Designing a nanobody against a nitrite reductase

The target is a nitrite reductase from a Chromatiales bacterium, possibly just one domain of the enzyme.

Target sequence: MAKILIANRLTDGLVVFYAVDGNWVESIATGQMTFDDAAADRLLAAGLADEHSNRVIDPRLIDVTKTAGKLIPAVLREAIRAHGPTIAVDRTL

The site is a helical face, acidic at one end and rich in alanine and leucine along the middle, together with a neighbouring strand and loops. The binder is a 121-residue nanobody.

Starting nanobody: QVQLQESGGGLVQAGGSLRLSCAASGRTISTFLMGWFRQAPGKEREFVAAIGGVDSPTNYADSVKGRFTISRDNAKNTVYLQMNSLKPEDTAVYYCAAFERRPGGRIDRYWGQGTQVTVSS

Co-folded model of the target and the binder:
Amino acid sequence: MAKILIANRLTDGLVVFYAVDGNWVESIATGQMTFDDAAADRLLAAGLADEHSNRVIDPRLIDVTKTAGKLIPAVLREAIRAHGPTIAVDRTL
Amino acid sequence: QVQLQESGGGLVQAGGSLRLSCAASGRTISTFLMGWFRQAPGKEREFVAAIGGVDSPTNYADSVKGRFTISRDNAKNTVYLQMNSLKPEDTAVYYCAAFERRPGGRIDRYWGQGTQVTVSS
Repeated sequence: MAKILIANRLTDGLVVFYAVDGNWVESIATGQMTFDDAAADRLLAAGLADEHSNRVIDPRLIDVTKTAGKLIPAVLREAIRAHGPTIAVDRTL
Repeated sequence: QVQLQESGGGLVQAGGSLRLSCAASGRTISTFLMGWFRQAPGKEREFVAAIGGVDSPTNYADSVKGRFTISRDNAKNTVYLQMNSLKPEDTAVYYCAAFERRPGGRIDRYWGQGTQVTVSS
């Protein structure tokens, strides 16, 4: 199952995804997908580095499925987090 | 559970080298993402380097690229940080960390107690 890296941006609390270009972006569609453990380790290492640089909070690898070209989180908790502030209002800072 | 013990810290002159070791016990860490972090007095802990469990991909903080090398020896259940061309700003307590990927996307995190590195000018 493919994985992407999710976190919360420190400056505004928004849910962000680690993109292919190394930036954190608000759309899950631009999340860098990984299909093996070595690639997942590289994503996680990047997320941990950015957490310690105070750019993001709580980076995690989440499982996604690809349906008709769309990335869908496999776990309900992560699906709620990934759909942005209206779903995650009770979890905002 | 995983216990991590750092060693190899000490006092060294600027331009010198040190090698840190992180010995793990309790469980095999061959599949874990392993990392080094450091904390200088009055500062927050910052990332230094990481090495993956599979194919051992590496990642380095910009401030240490080209000077520091992370490596692992799975037969000894140990991770190393070779630190060359040391600078006074490298002075910190260095922590080893292990990150175990768990089902459901969770990451279990394990930390060592730290080893002091002091770089004099």

Numbering is sequential along each chain, with no antibody scheme applied. All structures and binding outcomes here are computed, and none is measured. Each mutant is built on the current lead, the best design up to that point, and compared with it.

1. In silico, the affinity of G105L falls far below that of the starting design. The binder's G105, in CDR3, only grazes target R60 and L61, and with leucine there the complex has no dependable pose. So light a contact does not explain the loss, and glycine stays.

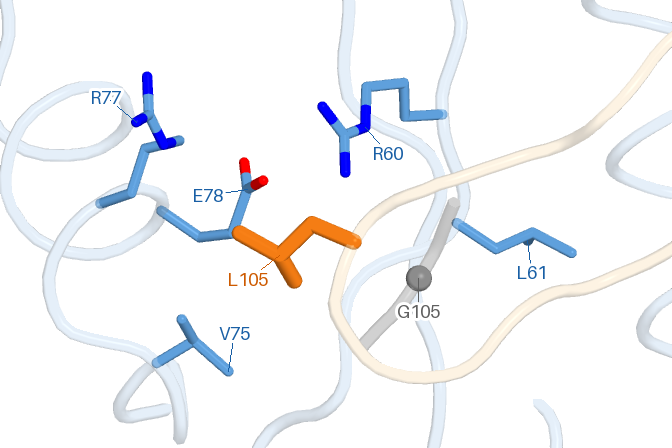
G105L laid onto the earlier pose near target R60, L61 and V75, with the old side chain gray, the new one orange and target residues blue. Only one of the repeated predictions is pictured each time, with dashes for its possible hydrogen bonds; the text follows the consensus of the predictions, so the two can differ.

2. After A50R, V54L and R101N, the binder is predicted to hold the target far more loosely, and it no longer settles in place. In CDR2, A50 brushes target A45 and V54 rests on target D37. In CDR3, R101 forms salt bridges with target D37 and D41 and lies against target L44 and L61. Asparagine lacks that charge and reach, but the blame could be shared. The lead stands.

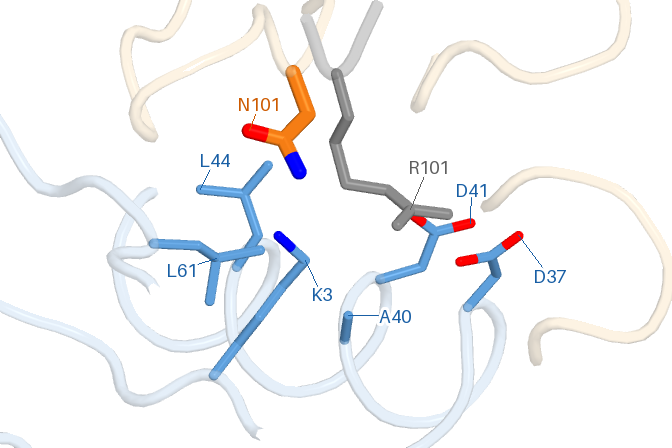
R101N with target D37, D41, L44 and L61.

3. D55G, R101Y and G104D together are strongly unfavorable for predicted binding and are dropped. No convincing complex emerges. The mutant gives up D55's contact with target A38 and the arginine at 101, while adding an acid at 104, where glycine makes no lasting contact. Making CDR3 more negative beside an acidic patch may be the trouble.

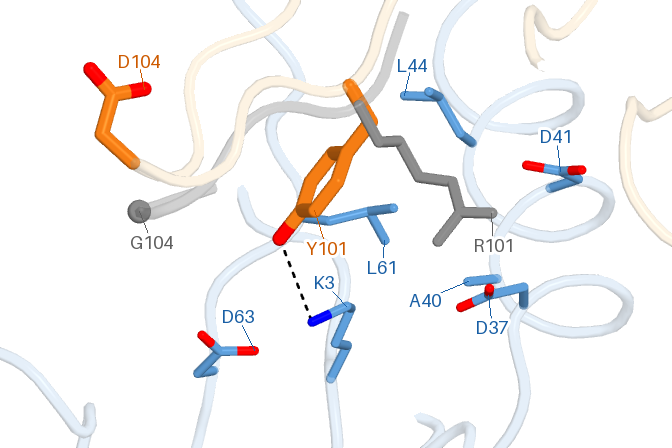
R101Y and G104D with target D37, D41, L61 and D63.

4. The computed affinity of R101F comes out far behind the current lead, with no reliable pose. As a single replacement, this shows that the binder's R101 itself matters. Phenylalanine offers hydrophobic surface for target L44 and L61, but presumably cannot stand in for a flexible, charged side chain beside target D37 and D41. Arginine stays.

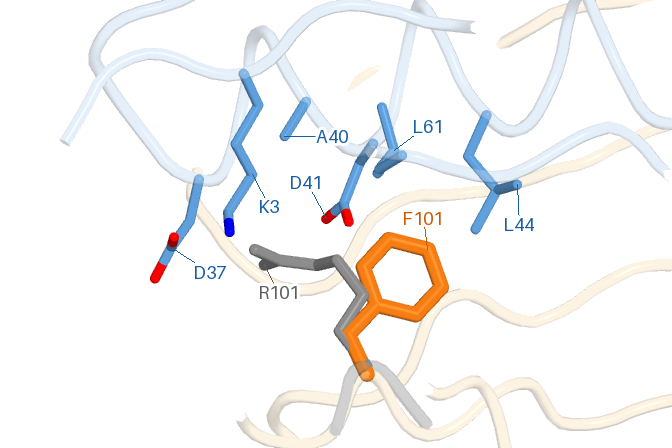
R101F laid onto the earlier pose, with target D37, D41, L44 and L61.

5. Swapping in R101K, R106K and I107L is expected to leave a much weaker binder, and its placement becomes uncertain. These are conservative CDR3 changes: R106 only skims target R60, and I107 sits against target L44. Lysine keeps the charge at 101, so arginine's shape may matter too, although the other replacements could be responsible. None is kept.

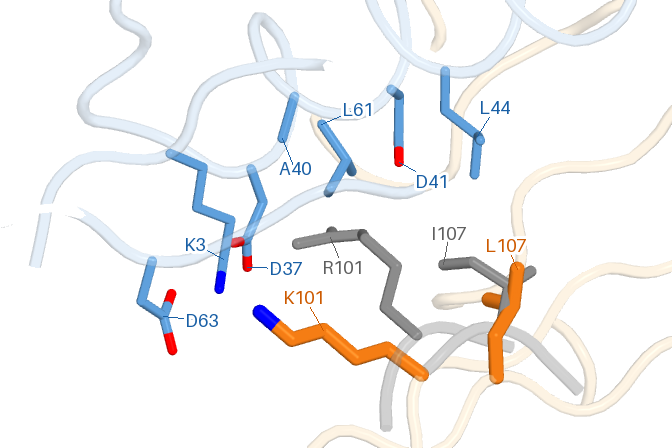
R101K and I107L laid onto the earlier pose, with target D37, D41, L44 and L61.

6. G105K likely makes a far looser binder in the model and is discarded. As with leucine, the glycine's glancing contact with target R60 and L61 gives way to no clear pose. Two flexible side chains, one oily and one charged, now fare poorly here, and the contacts do not say why.

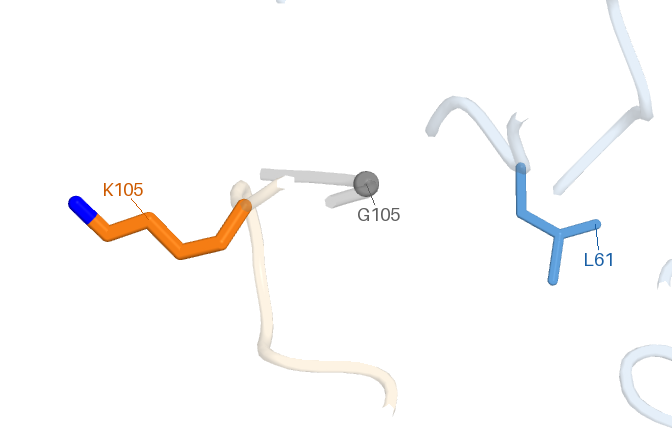
G105K laid onto the earlier pose, beside target L61.

7. In silico, N59Y improves affinity and becomes the current lead. This CDR2 position lies against target A45 before and after, and the binder's L33, in CDR1, gains contact with target D41. Alanine leaves a shallow, nonpolar surface on a helix, which a flat ring probably covers better than a short amide does.

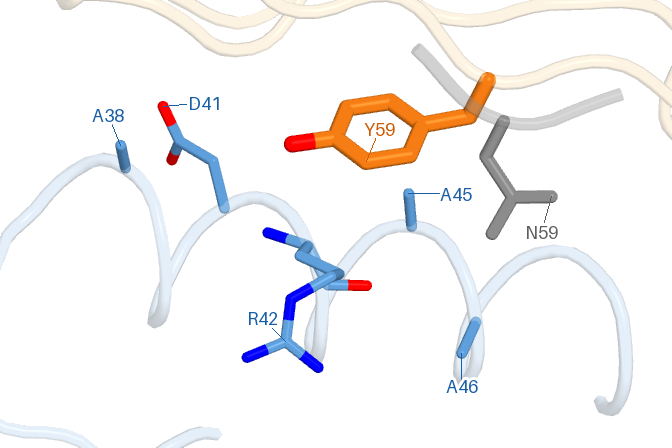
N59Y with target R42, A45 and A46.

8. After G53R and Y59G, the predicted hold is far looser, with no trustworthy pose, so the N59Y lead stands. The binder's G53 makes a backbone hydrogen bond to target D41, and a long side chain may disturb that close approach despite its complementary charge. Glycine at 59 also strips the ring from target A45, which could be costly in itself.

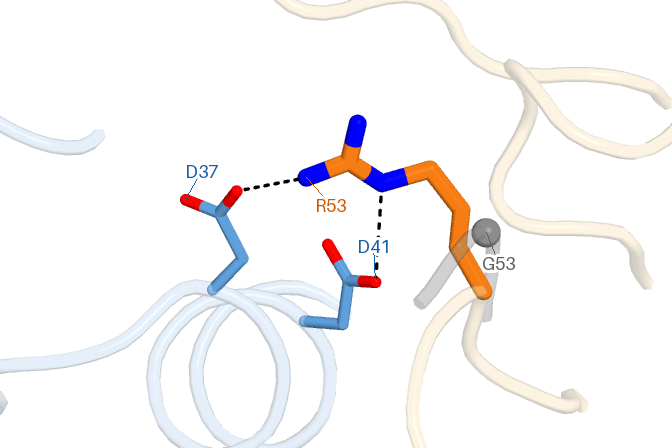
G53R with target D37 and D41.

9. G53Q, V54I and F99L are, as a set, strongly unfavorable for modelled binding and are not kept. The mutant finds no well-defined position on the target. It again enlarges the residue that hydrogen-bonds to target D41, adds bulk against target D37, and removes the CDR3 ring that covers target L48. Their effects cannot be separated.

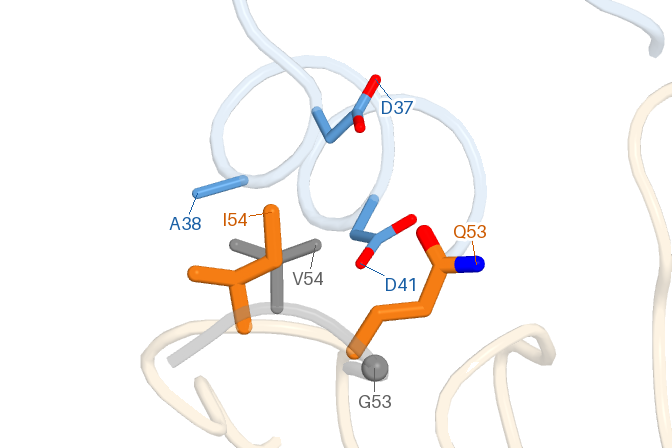
V54I and G53Q with target D37, A38 and D41.

10. The predicted affinity of the L33Y, Y59E mutant comes out far behind, and the lead is unchanged. The binder's L33 nestles against target D41, L44 and A45, where tyrosine may be too large. Glutamate at 59 would put a charge against nonpolar target A45. With no credible pose to inspect, both remain inferences.

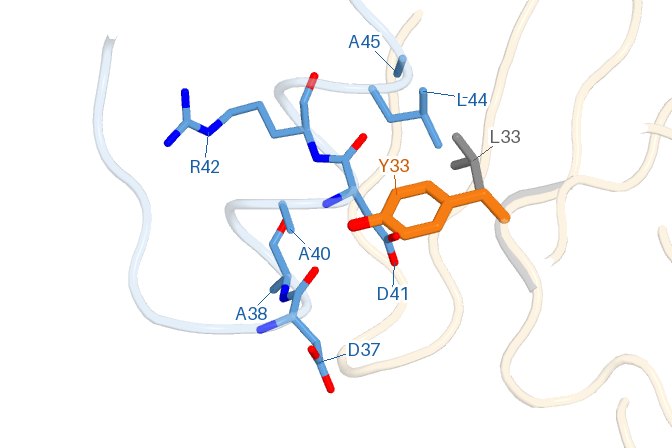
L33Y laid onto the earlier pose, with target D41, L44 and A45.

11. Swapping in G53A and G105Y gives a stronger predicted binder, and this is the new lead. A53 keeps the backbone hydrogen bond to target D41, although the binder's L33 loses touch with that residue. Where glycine hardly reached the target, Y105 lies against target I62, D63, V75 and L93 and hydrogen-bonds to D63. A rigid ring with a polar tip may suit this mixed surface in a way leucine and lysine do not, but neither replacement is tested alone.

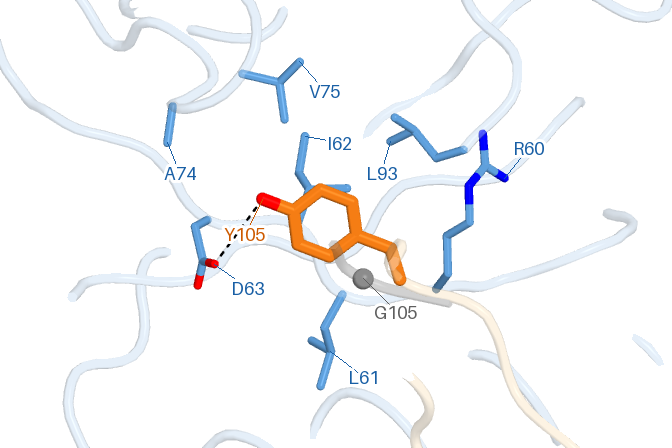
G105Y with target I62, D63, V75 and L93.

12. G52M, Y105W and I107L likely loosen binding greatly, according to the model, and are set aside. No firm pose remains. Methionine adds bulk where the binder's G52 just touches target D41, tryptophan lacks the hydroxyl that tyrosine can offer target D63, and leucine reshapes the contact with target L44. Any of these could be at fault.

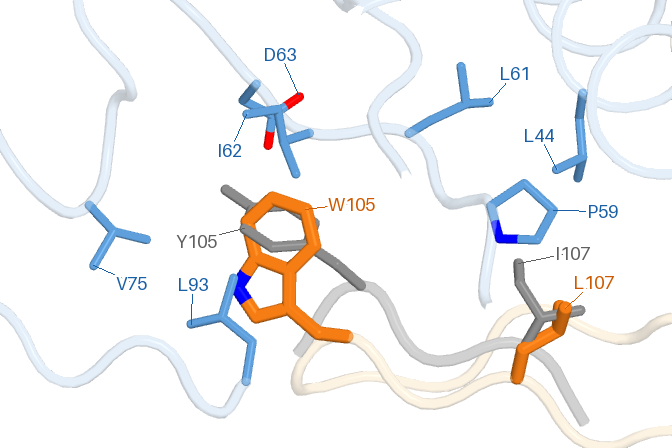
Y105W and I107L laid onto the earlier pose, with target L44, I62, D63 and V75.

13. In silico, S56I causes a large drop in affinity, so the lead keeps its serine. Neither residue makes a persistent target contact from this CDR2 position, yet the binder's Y105 loses its hydrogen bond to target D63. The effect seems indirect, and the local contacts do not account for it.

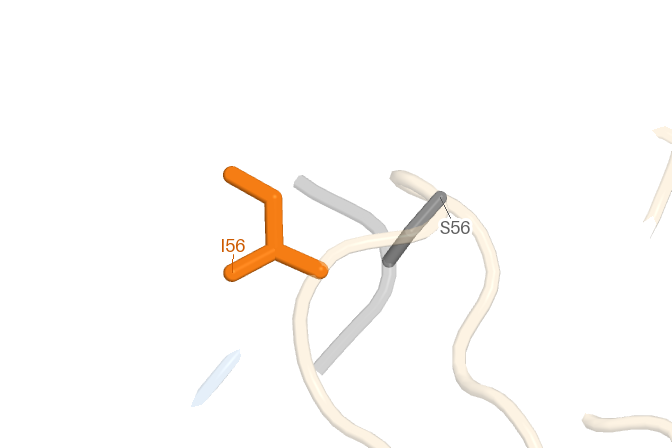
S56I, with no target residue close enough to draw.

14. After D55G, S56I and I107V, the binder is predicted to hold the target more tightly, and the mutant takes the lead. G55 gives up a faint contact with target A38, which I56 now brushes. V107 keeps target L44 and adds target R60. Elsewhere, the binder's L33 regains target D41, Y59 reaches target R42, and V54 leaves target D37. Since S56I alone does badly, context evidently matters: glycine may let CDR2 relax and removes an acid near an acidic surface, or valine may seat CDR3 better.

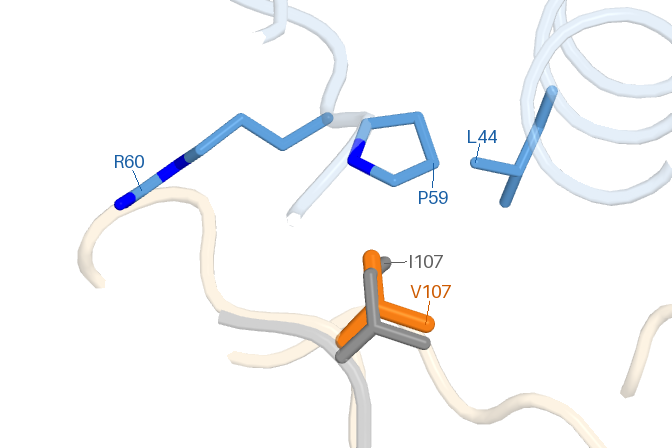
I107V with target L44, P59 and R60.

15. G52F with F99T is strongly unfavorable for computed binding, and neither is carried forward. The complex has no assured pose. A ring at binder position 52 could crowd the helix around target D41, while threonine at 99 offers target L48 much less hydrophobic surface than phenylalanine does.

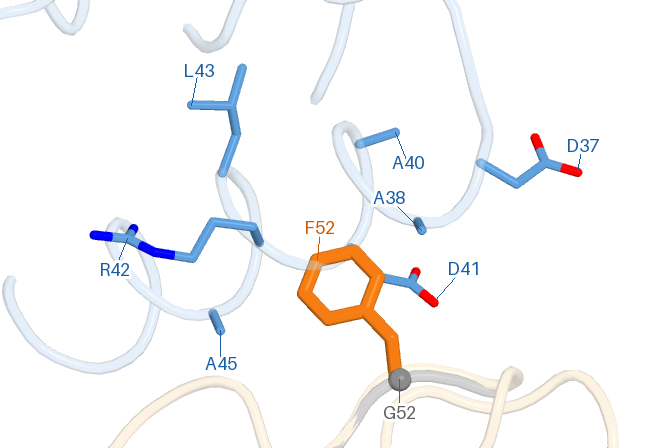
G52F laid onto the earlier pose, with target A38, D41, R42 and A45.

16. The modelled affinity of Y59A with R106E comes out far behind the current lead, which stands. Y59 spans target R42, A45 and A46, whereas alanine scarcely reaches A45. The binder's P57 loses target A38 and R42, and its W111 loses target H52. New contacts, from binder T58 to target R42 and a salt bridge from R101 to target D41, do not compensate. Position 106 has no steady contact either way, so the missing ring is the likelier cause, though the charge reversal may contribute.

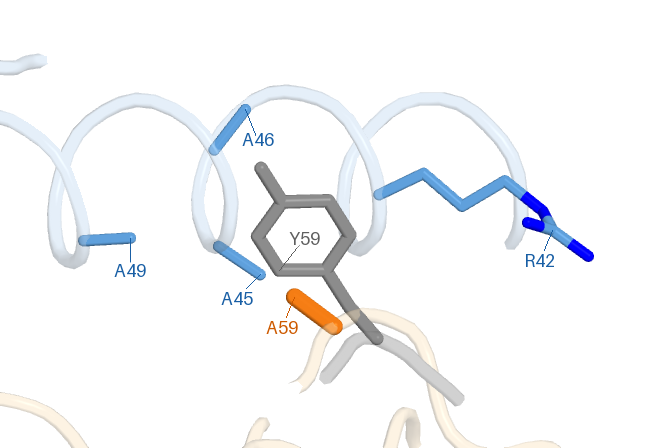
Y59A with target R42, A45 and A46.

17. Swapping in F99I, G104W and V107F is expected to weaken binding severely, and the mutant, which has no secure pose, is dropped. It takes the ring off target L48, puts a large residue at a loop glycine with no regular contact, and replaces the compact valine against target L44 and R60. CDR3 may not accommodate this redistribution of bulk.

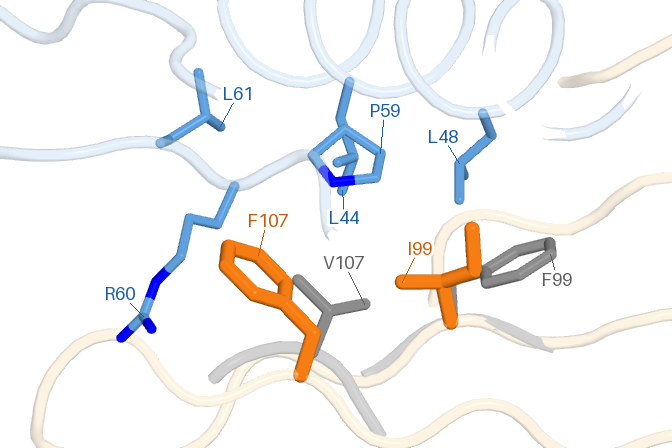
V107F and F99I laid onto the earlier pose, with target L44, L48 and R60.

18. F99L, G104S and R109G likely make a far looser binder in the computation, again without a settled pose, and the lead stands. Besides shrinking the side chain on target L48 and altering a loop glycine, the mutant removes R109's salt bridge to target E51. Every mutant lacking F99 fares badly, though each carries other replacements too.

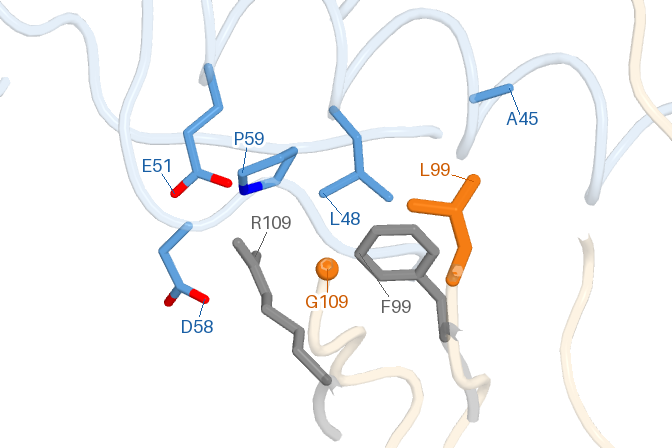
F99L and R109G with target L48 and E51.

The best design overall is mutant 14, which carries G53A, D55G, S56I, N59Y, G105Y and I107V. Its predicted binding is far better than that of the start, although the modelled interface is only moderately certain.

Final nanobody: QVQLQESGGGLVQAGGSLRLSCAASGRTISTFLMGWFRQAPGKEREFVAAIGAVGIPTYYADSVKGRFTISRDNAKNTVYLQMNSLKPEDTAVYYCAAFERRPGYRVDRYWGQGTQVTVSS

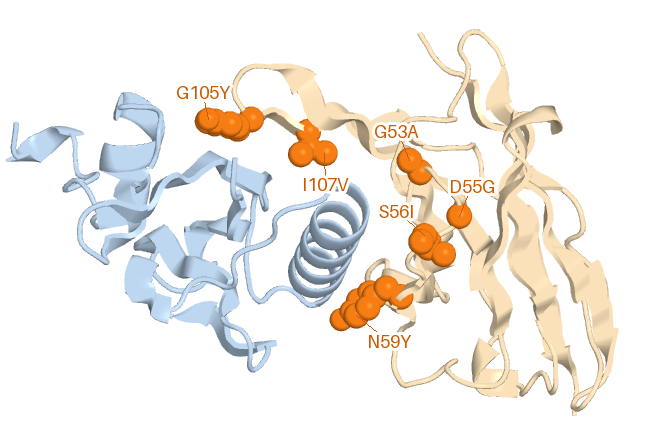
The final complex, with the target pale blue, the binder pale orange and side chains that differ from the start as orange spheres.

The predictions favor a binder that covers the nonpolar middle of the target helix. Tyrosine at binder position 59, over target R42, A45 and A46, is the one gain isolated by a single replacement. Binder L33 and V107 meet target L44, F99 covers target L48, and P57 rests on target A38 and R42. Framework residues extend the surface, with F47 on target A49 and F37, R45 and W111 around target H52.

At the edges, the favored design has a small residue at binder position 53 for the backbone hydrogen bond to target D41, tyrosine at 105 against target I62, D63 and V75, and arginine at 109 paired with target E51. Arginine is also preferred at 101. In the final model it lies on target L44 and L61, close to the like charge of target K3 and without its original salt bridges, so charge pairing may not be its whole role.

The predictions argue against phenylalanine at binder position 101, leucine or lysine at 105, and S56I on its own. On weaker evidence from combined replacements, they also discourage bulky residues at 52 and 53, changes to G104, and loss of the rings at 59 and 99.